# A nanobody against the helices of an E. coli DUF465 protein

Target, a DUF465 domain-containing protein from Escherichia coli: MNMFLKYHDVMSTLKGRHQHFDRLYSQYCSLERQIARLETDFGGGYSMKVVILKLERLDVKRELQTLLEEEAKHLRQGLK

Starting nanobody (VHH): QVQLVESGGSLVQPGGSLRLSCAASGRTFSINHTGWFRQAPGKEREFVAAISNRTGSTNYADSAKGRFTLSRDNTKNTVYLQMNSLKPDDTAVYYCAAVTVRVRSLPPPIEIYWGQGTQVTVSS

In silico complex, binder last:
Amino acid sequence: MNMFLKYHDVMSTLKGRHQHFDRLYSQYCSLERQIARLETDFGGGYSMKVVILKLERLDVKRELQTLLEEEAKHLRQGLK
Amino acid sequence: QVQLVESGGSLVQPGGSLRLSCAASGRTFSINHTGWFRQAPGKEREFVAAISNRTGSTNYADSAKGRFTLSRDNTKNTVYLQMNSLKPDDTAVYYCAAVTVRVRSLPPPIEIYWGQGTQVTVSS
Repeated sequence: MNMFLKYHDVMSTLKGRHQHFDRLYSQYCSLERQIARLETDFGGGYSMKVVILKLERLDVKRELQTLLEEEAKHLRQGLK
Repeated sequence: QVQLVESGGSLVQPGGSLRLSCAASGRTFSINHTGWFRQAPGKEREFVAAISNRTGSTNYADSAKGRFTLSRDNTKNTVYLQMNSLKPDDTAVYYCAAVTVRVRSLPPPIEIYWGQGTQVTVSS
């Protein structure tokens, strides 16, 4: 499942209001754009840089998922 | 401004083991990933293994899974690649790579620093 679809409501509460989330989200989007551009413009000839960018994207994605799940739990607990 | 020094490359027999080291110096706090790539004669440089300095996660190429183990010594800024069950196909120059991200920039630029390489030869 796409992480941004799964956590859409939580992300709406965090954007512009949570510095750590805003930084990670910006980094993730930037990596997505860089990878897409390199894969479109250069094909397989840039594979080493793309591999490295994908490793960084995976790191940022993992951190985002952890943050979003913790915030989702807090919201569920607060609604009790 | 990261310098990498590789060591440990050697001639070994098939089935043997070898441990590569990559010592980092300079602005090491900016390193997000440290890893290994290799290049066999006539082939493109290919990914072998990497470890995240932030999360500690490791990632291995399919050719390395189950035979190679990556570890890190934070007190020495050194990453190790333990290579077991070596095959002639593992013959290559092994390059250490460090990936840095400048955290003050948005989008953060990603820079790659390379060592000079260490030769691994697997032959009887």

The site was helical, covering parts of target Q27 to Q34 and S47 to E63. Numbering runs sequentially along each chain, not by an antibody scheme, and residues belong to the binder unless marked as the target's. All structures and binding effects described here were computed, not measured.

In the starting model, framework F37, R45 and W114 surrounded target M48, F47 lay against target V51 and L55, and CDR3 covered target I52 and L53. CDR1 and CDR2 made polar contacts with target E56, D59, R62 and E63. Each variant was compared with its parent, the best design up to that point.

## CDR2 and the acidic side of the helix

H33F/S52D came out far behind the starting design in the prediction. H33 had rested against target L55 and E56, hydrogen-bonding to the latter, and S52 had hydrogen-bonded to target D59. The variant could not be placed reliably, so its contacts were unknown. Phenylalanine cannot make histidine's hydrogen bond, and aspartate would face another carboxylate, so either substitution could have done harm.

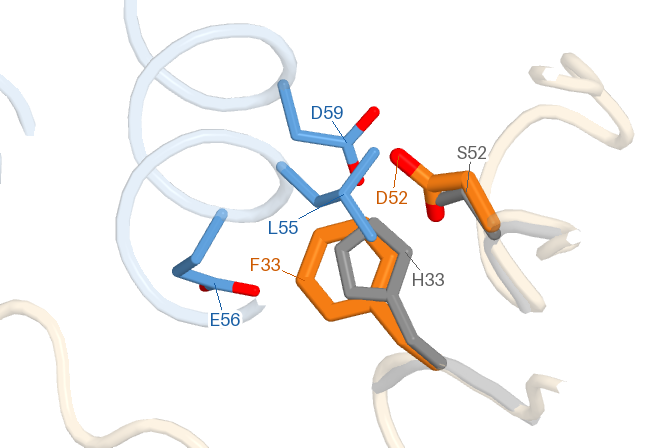
H33F/S52D laid onto the parent's pose, with old side chains in gray, new ones in orange and target L55, E56 and D59 in blue. The close-ups each come from a single predicted structure, whose polar contacts are dashed; the discussion ignores those that don't recur across predictions.

With S52P/V99E, computed binding fell steeply, and no dependable pose emerged. Proline removed the hydroxyl that had bonded to target D59 and may have distorted the loop. Glutamate put a charge where V99 had met target I52, probably a poor match for a hydrocarbon surface.

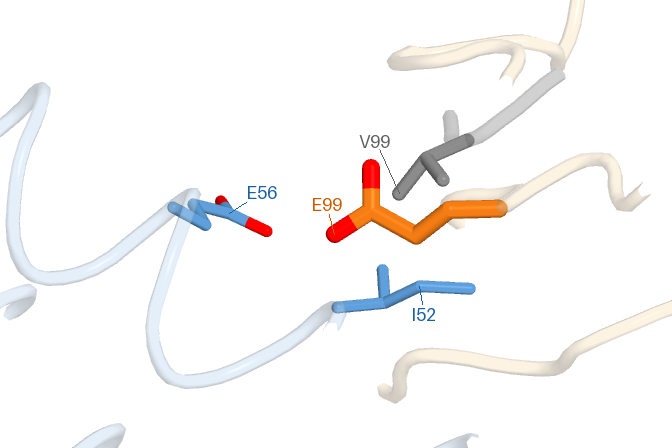
V99E beside target I52 and E56.

S52N/I112V was predicted to bind far worse. Asparagine can donate a hydrogen bond, but perhaps not to target D59 from the space that suited serine. Valine shortened the side chain that had touched target I52. With the placement uncertain, the two effects could not be separated.

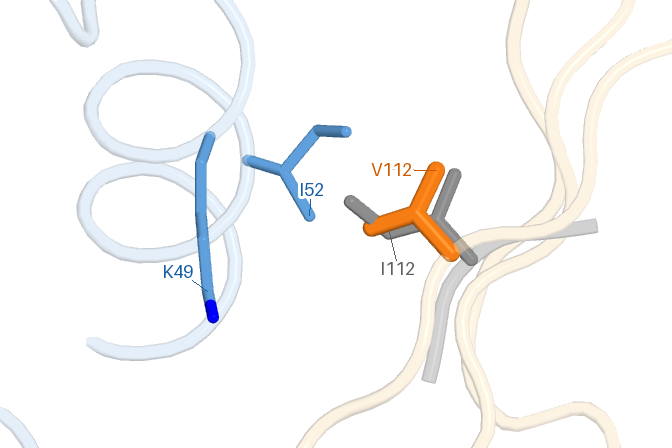
I112V with target K49 and I52.

S52D/R54F sent computed binding down sharply and left the pose unresolved. In the parent, S52 had bonded to target D59 and R54 had formed a salt bridge with target E63. Adding a negative charge while removing a positive one plausibly made CDR2 a poor partner for these acids.

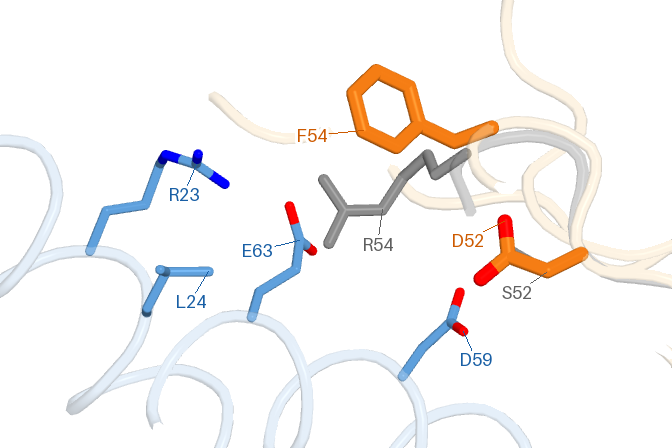
S52D/R54F laid onto the parent's pose, near target R23, L24, D59 and E63.

R54W/P108S came out behind in the prediction, without a reliable pose. Tryptophan offered bulk but no charge to pair with target E63, while P108 had only grazed target S30 and Q34. The lost salt bridge seemed the likelier cause, although serine could also have loosened CDR3.

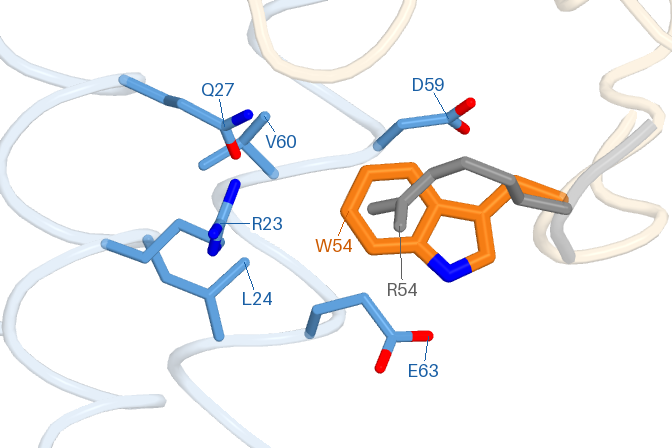
R54W among target R23, L24, Q27, D59, V60 and E63.

For S52Q/R54K, predicted binding was far worse, and the model gave no trustworthy arrangement. Lysine kept the charge that had paired with target E63, though not arginine's broad hydrogen-bonding group. Glutamine may have been too long to replace serine at target D59. Every replacement of S52 had accompanied a large loss, but always alongside a second substitution.

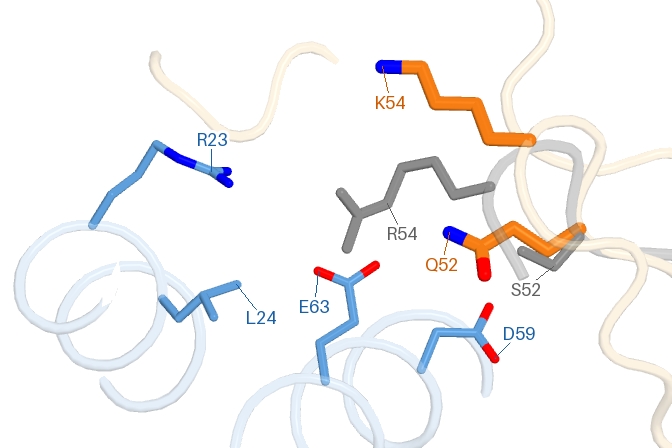
S52Q/R54K with target R23, L24, D59 and E63.

Computed binding went down with T55D/N59V. T55 had touched and hydrogen-bonded to target D59, and binder N59 had lain against target L55. The new contacts could not be established. Valine seemed chemically reasonable beside a leucine, so suspicion fell more on the added acid near target D59.

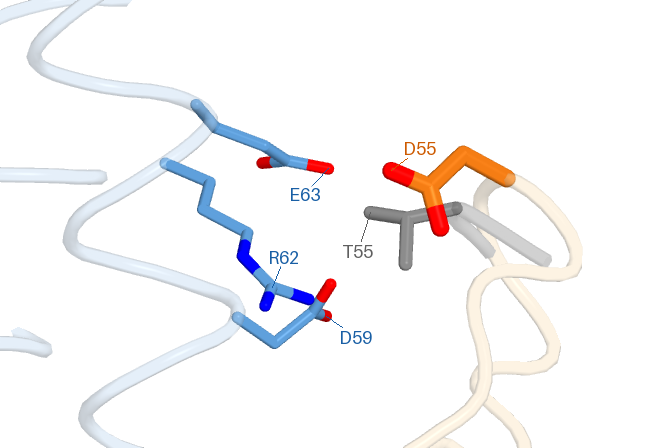
T55D beside target D59, R62 and E63.

R54G/T55G was predicted to bind worse and had no well-defined pose. The glycines removed both the salt bridge to target E63 and the threonine contacts with target D59, and probably made the loop more flexible. The starting design remained the parent.

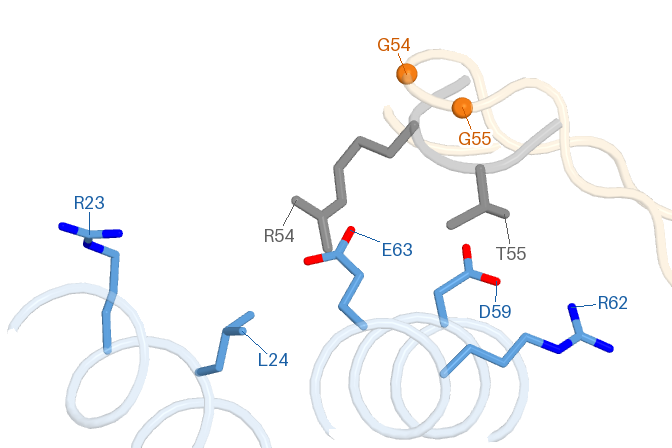
R54G/T55G with target R23, L24, D59, R62 and E63.

## CDR3 and CDR1 around target E56

V99I/V103I came out ahead in the prediction and became the parent. I99 stayed against target I52, as valine had. V103 had lacked a stable contact, whereas I103 reached target Q27, L31 and E56. Elsewhere, A50 gained packing against target L55, R54 against target E63, and I112 against target M48. The extra carbon at 103 plausibly filled space between the two helical segments, but the gain could not be assigned to either substitution alone.

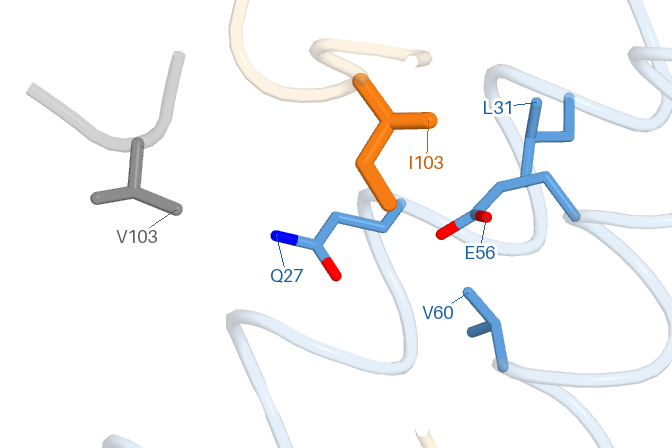
V103I, with the earlier binder laid onto the new pose, among target Q27, L31, E56 and V60.

Against this parent, N32F/R104L lowered computed binding. N32 had been only lightly in touch with target E56 and D59, and the larger F32 merely brushed the former. R104 had lain against target R23 despite their like charges, while L104 only skimmed target R23 and Q27. Any relief from repulsion was apparently outweighed, perhaps by lost packing or by a ring left with little to cover.

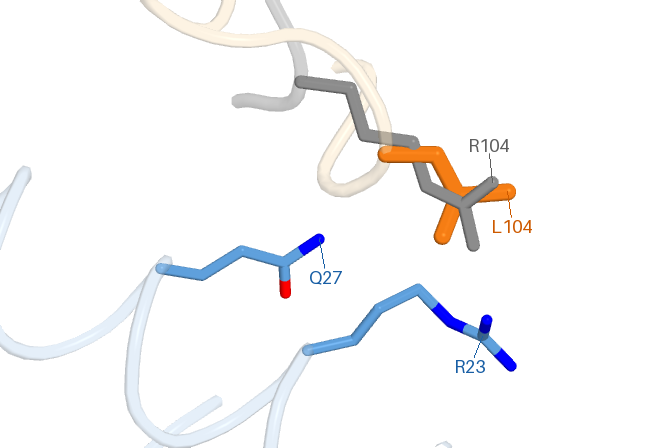
R104L near target R23 and Q27.

R104T/I110L fell behind the parent in the prediction. T104 kept no lasting contact in place of arginine's with target R23. I110 had spanned target K49, I52 and L53, but L110 retained only the lysine. H33 traded its hydrogen bond to target E56 for simple packing, I103 lost that same partner, and R54 lost its packing against target E63. Leucine branches farther from the backbone than isoleucine and may have fitted less well, though R104T could have contributed.

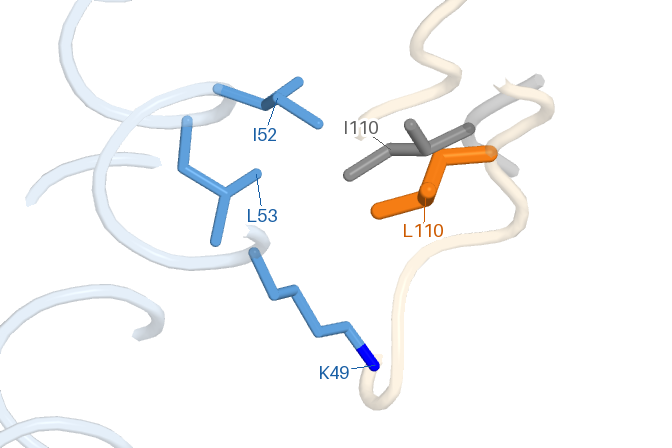
I110L with target K49, I52 and L53.

A large drop in computed binding followed H33Q/R102D, and the variant could not be positioned with confidence. H33 had touched target L55 and hydrogen-bonded to target E56, whereas R102 had no consistent partner. As with phenylalanine earlier, glutamine may have supplied only part of what a polar ring offered. The charge reversal at 102 could also have been costly near an acidic surface.

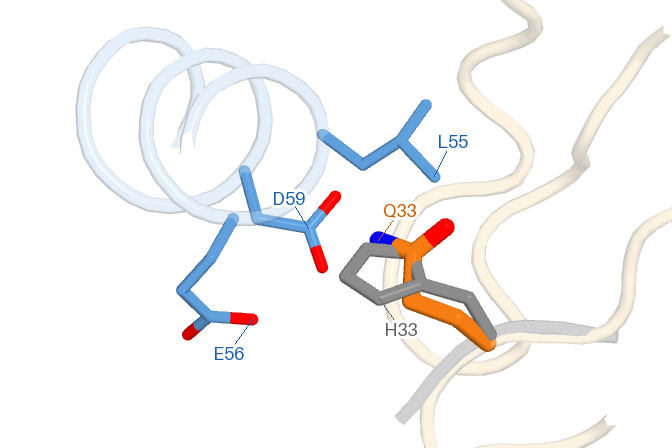
H33Q laid onto the parent's pose, beside target L55, E56 and D59.

## CDR3 along target Q34, I52 and L53

S30G/P108V was predicted to bind better, and both substitutions were carried forward. Binder position 30 made no regular contact before or after. P108 had rested against target Q34; V108 kept that contact, added a backbone hydrogen bond to it and reached target L53. Exchanging the proline ring for a branched hydrophobic side chain may have let the loop settle closer. An indirect effect of glycine on CDR1 remained possible.

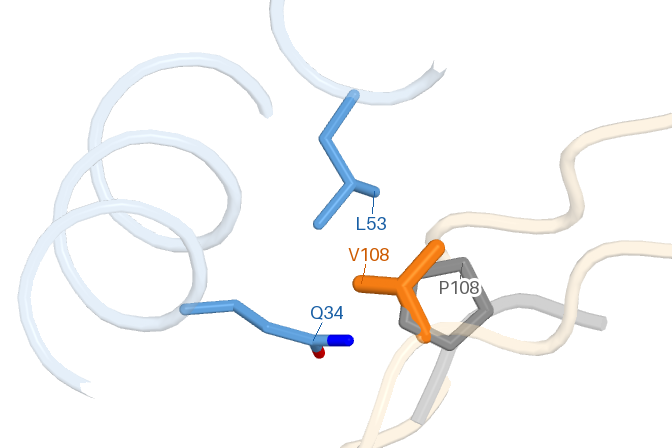
P108V with target Q34 and L53.

R104G/I112V left computed binding about level, and the parent was kept. R104 had no persistent contact in this parent, and neither did G104. I112 had met target M48 and I52, while V112 only grazed the latter. The contacts did not explain why that thinner packing carried no evident cost.

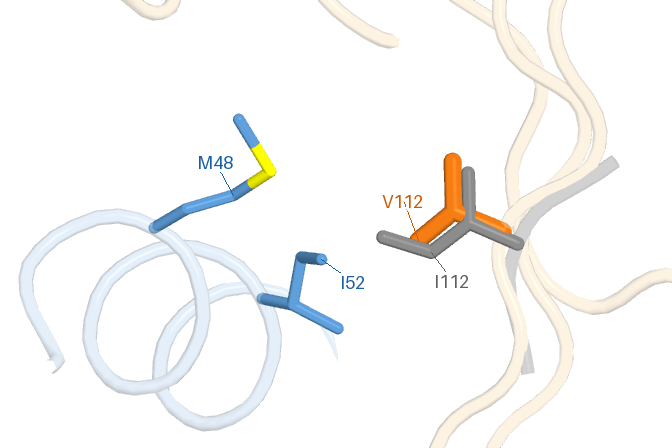
I112V beside target M48 and I52.

Computed binding went up with P107Y/I110V, which became the parent. Y107, like proline, made only glancing contact with target Q34. V110 held on to target K49 and I52 but gave up target L53. Nearby, R104 and S105 gained backbone hydrogen bonds to target S30 and R33, respectively, and V108 reached target L31. V108 lost its hydrogen bond to target Q34, and A50 its contact with target L55. Since neither new side chain added a partner, the benefit may have come from a repositioned loop.

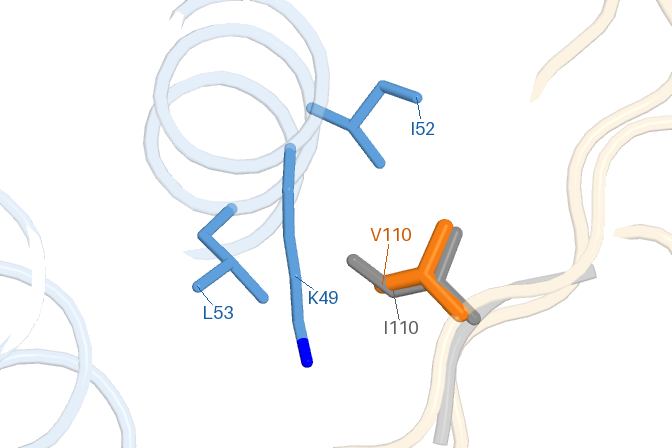
I110V with target K49, I52 and L53.

T100F/V101I was roughly even with the parent in the prediction and was not kept. Neither threonine nor phenylalanine at 100 engaged the target steadily. V101 had touched target E56, and I101 also reached target I52, while S105 gained a backbone hydrogen bond to target S30. These additions brought no clear predicted benefit, for reasons the contacts did not reveal.

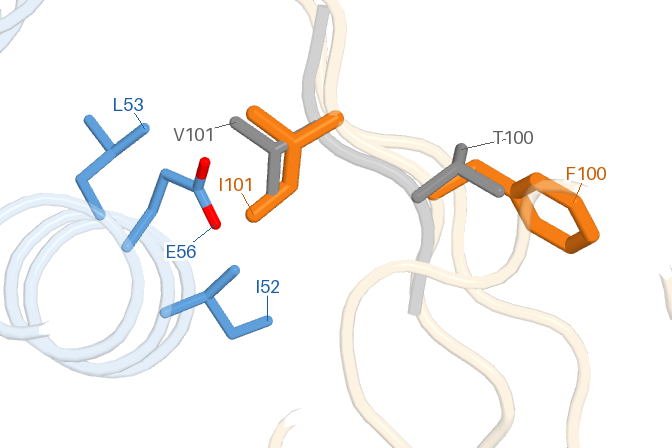
T100F/V101I near target I52, L53 and E56.

## The whole interface

The best design carried S30G/V99I/V103I/P107Y/P108V/I110V. It came out far ahead of the start in the prediction, with moderate confidence in the modelled interface.

Its sequence: QVQLVESGGSLVQPGGSLRLSCAASGRTFGINHTGWFRQAPGKEREFVAAISNRTGSTNYADSAKGRFTLSRDNTKNTVYLQMNSLKPDDTAVYYCAAITVRIRSLYVPVEIYWGQGTQVTVSS

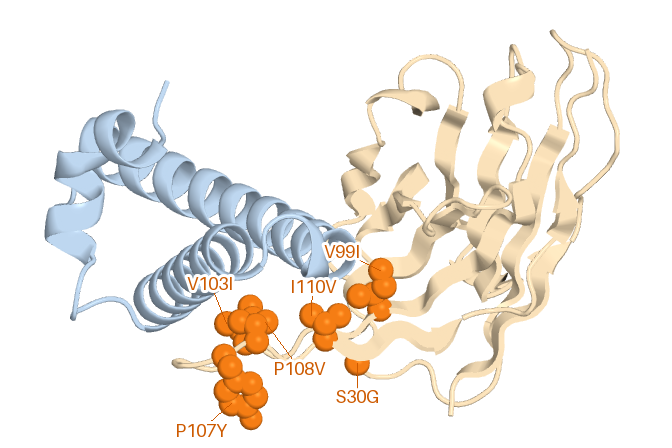
The whole final complex, with the target in pale blue, the binder in pale orange and side chains that differ from the start as orange spheres.

The predictions favored hydrogen-bond donors and positive charge along the target's acidic stripe. That meant H33 at target E56, the small hydroxyl side chains of S52 and T55 at target D59, and R54, which finally formed salt bridges with target E56, D59 and E63. Framework F37, R45, F47 and W114 covered target M48, V51 and L55, but were never varied.

In CDR3, the predictions favored hydrophobic side chains branched close to the backbone: I99 and V110 at target I52, I103 across target Q27, L31 and E56, and V108 at target L31, Q34 and L53. Backbone hydrogen bonds to target S30, R33 and K49 accompanied this packing. Extra bulk at 100 and 101 offered no clear advantage.

Because substitutions came in pairs, preferences at single positions remained inferences. With that limit, the predictions argued against replacing H33, S52, R54 or T55, against leucine at 110, and against adding acids near the target's carboxylates or its hydrophobic I52.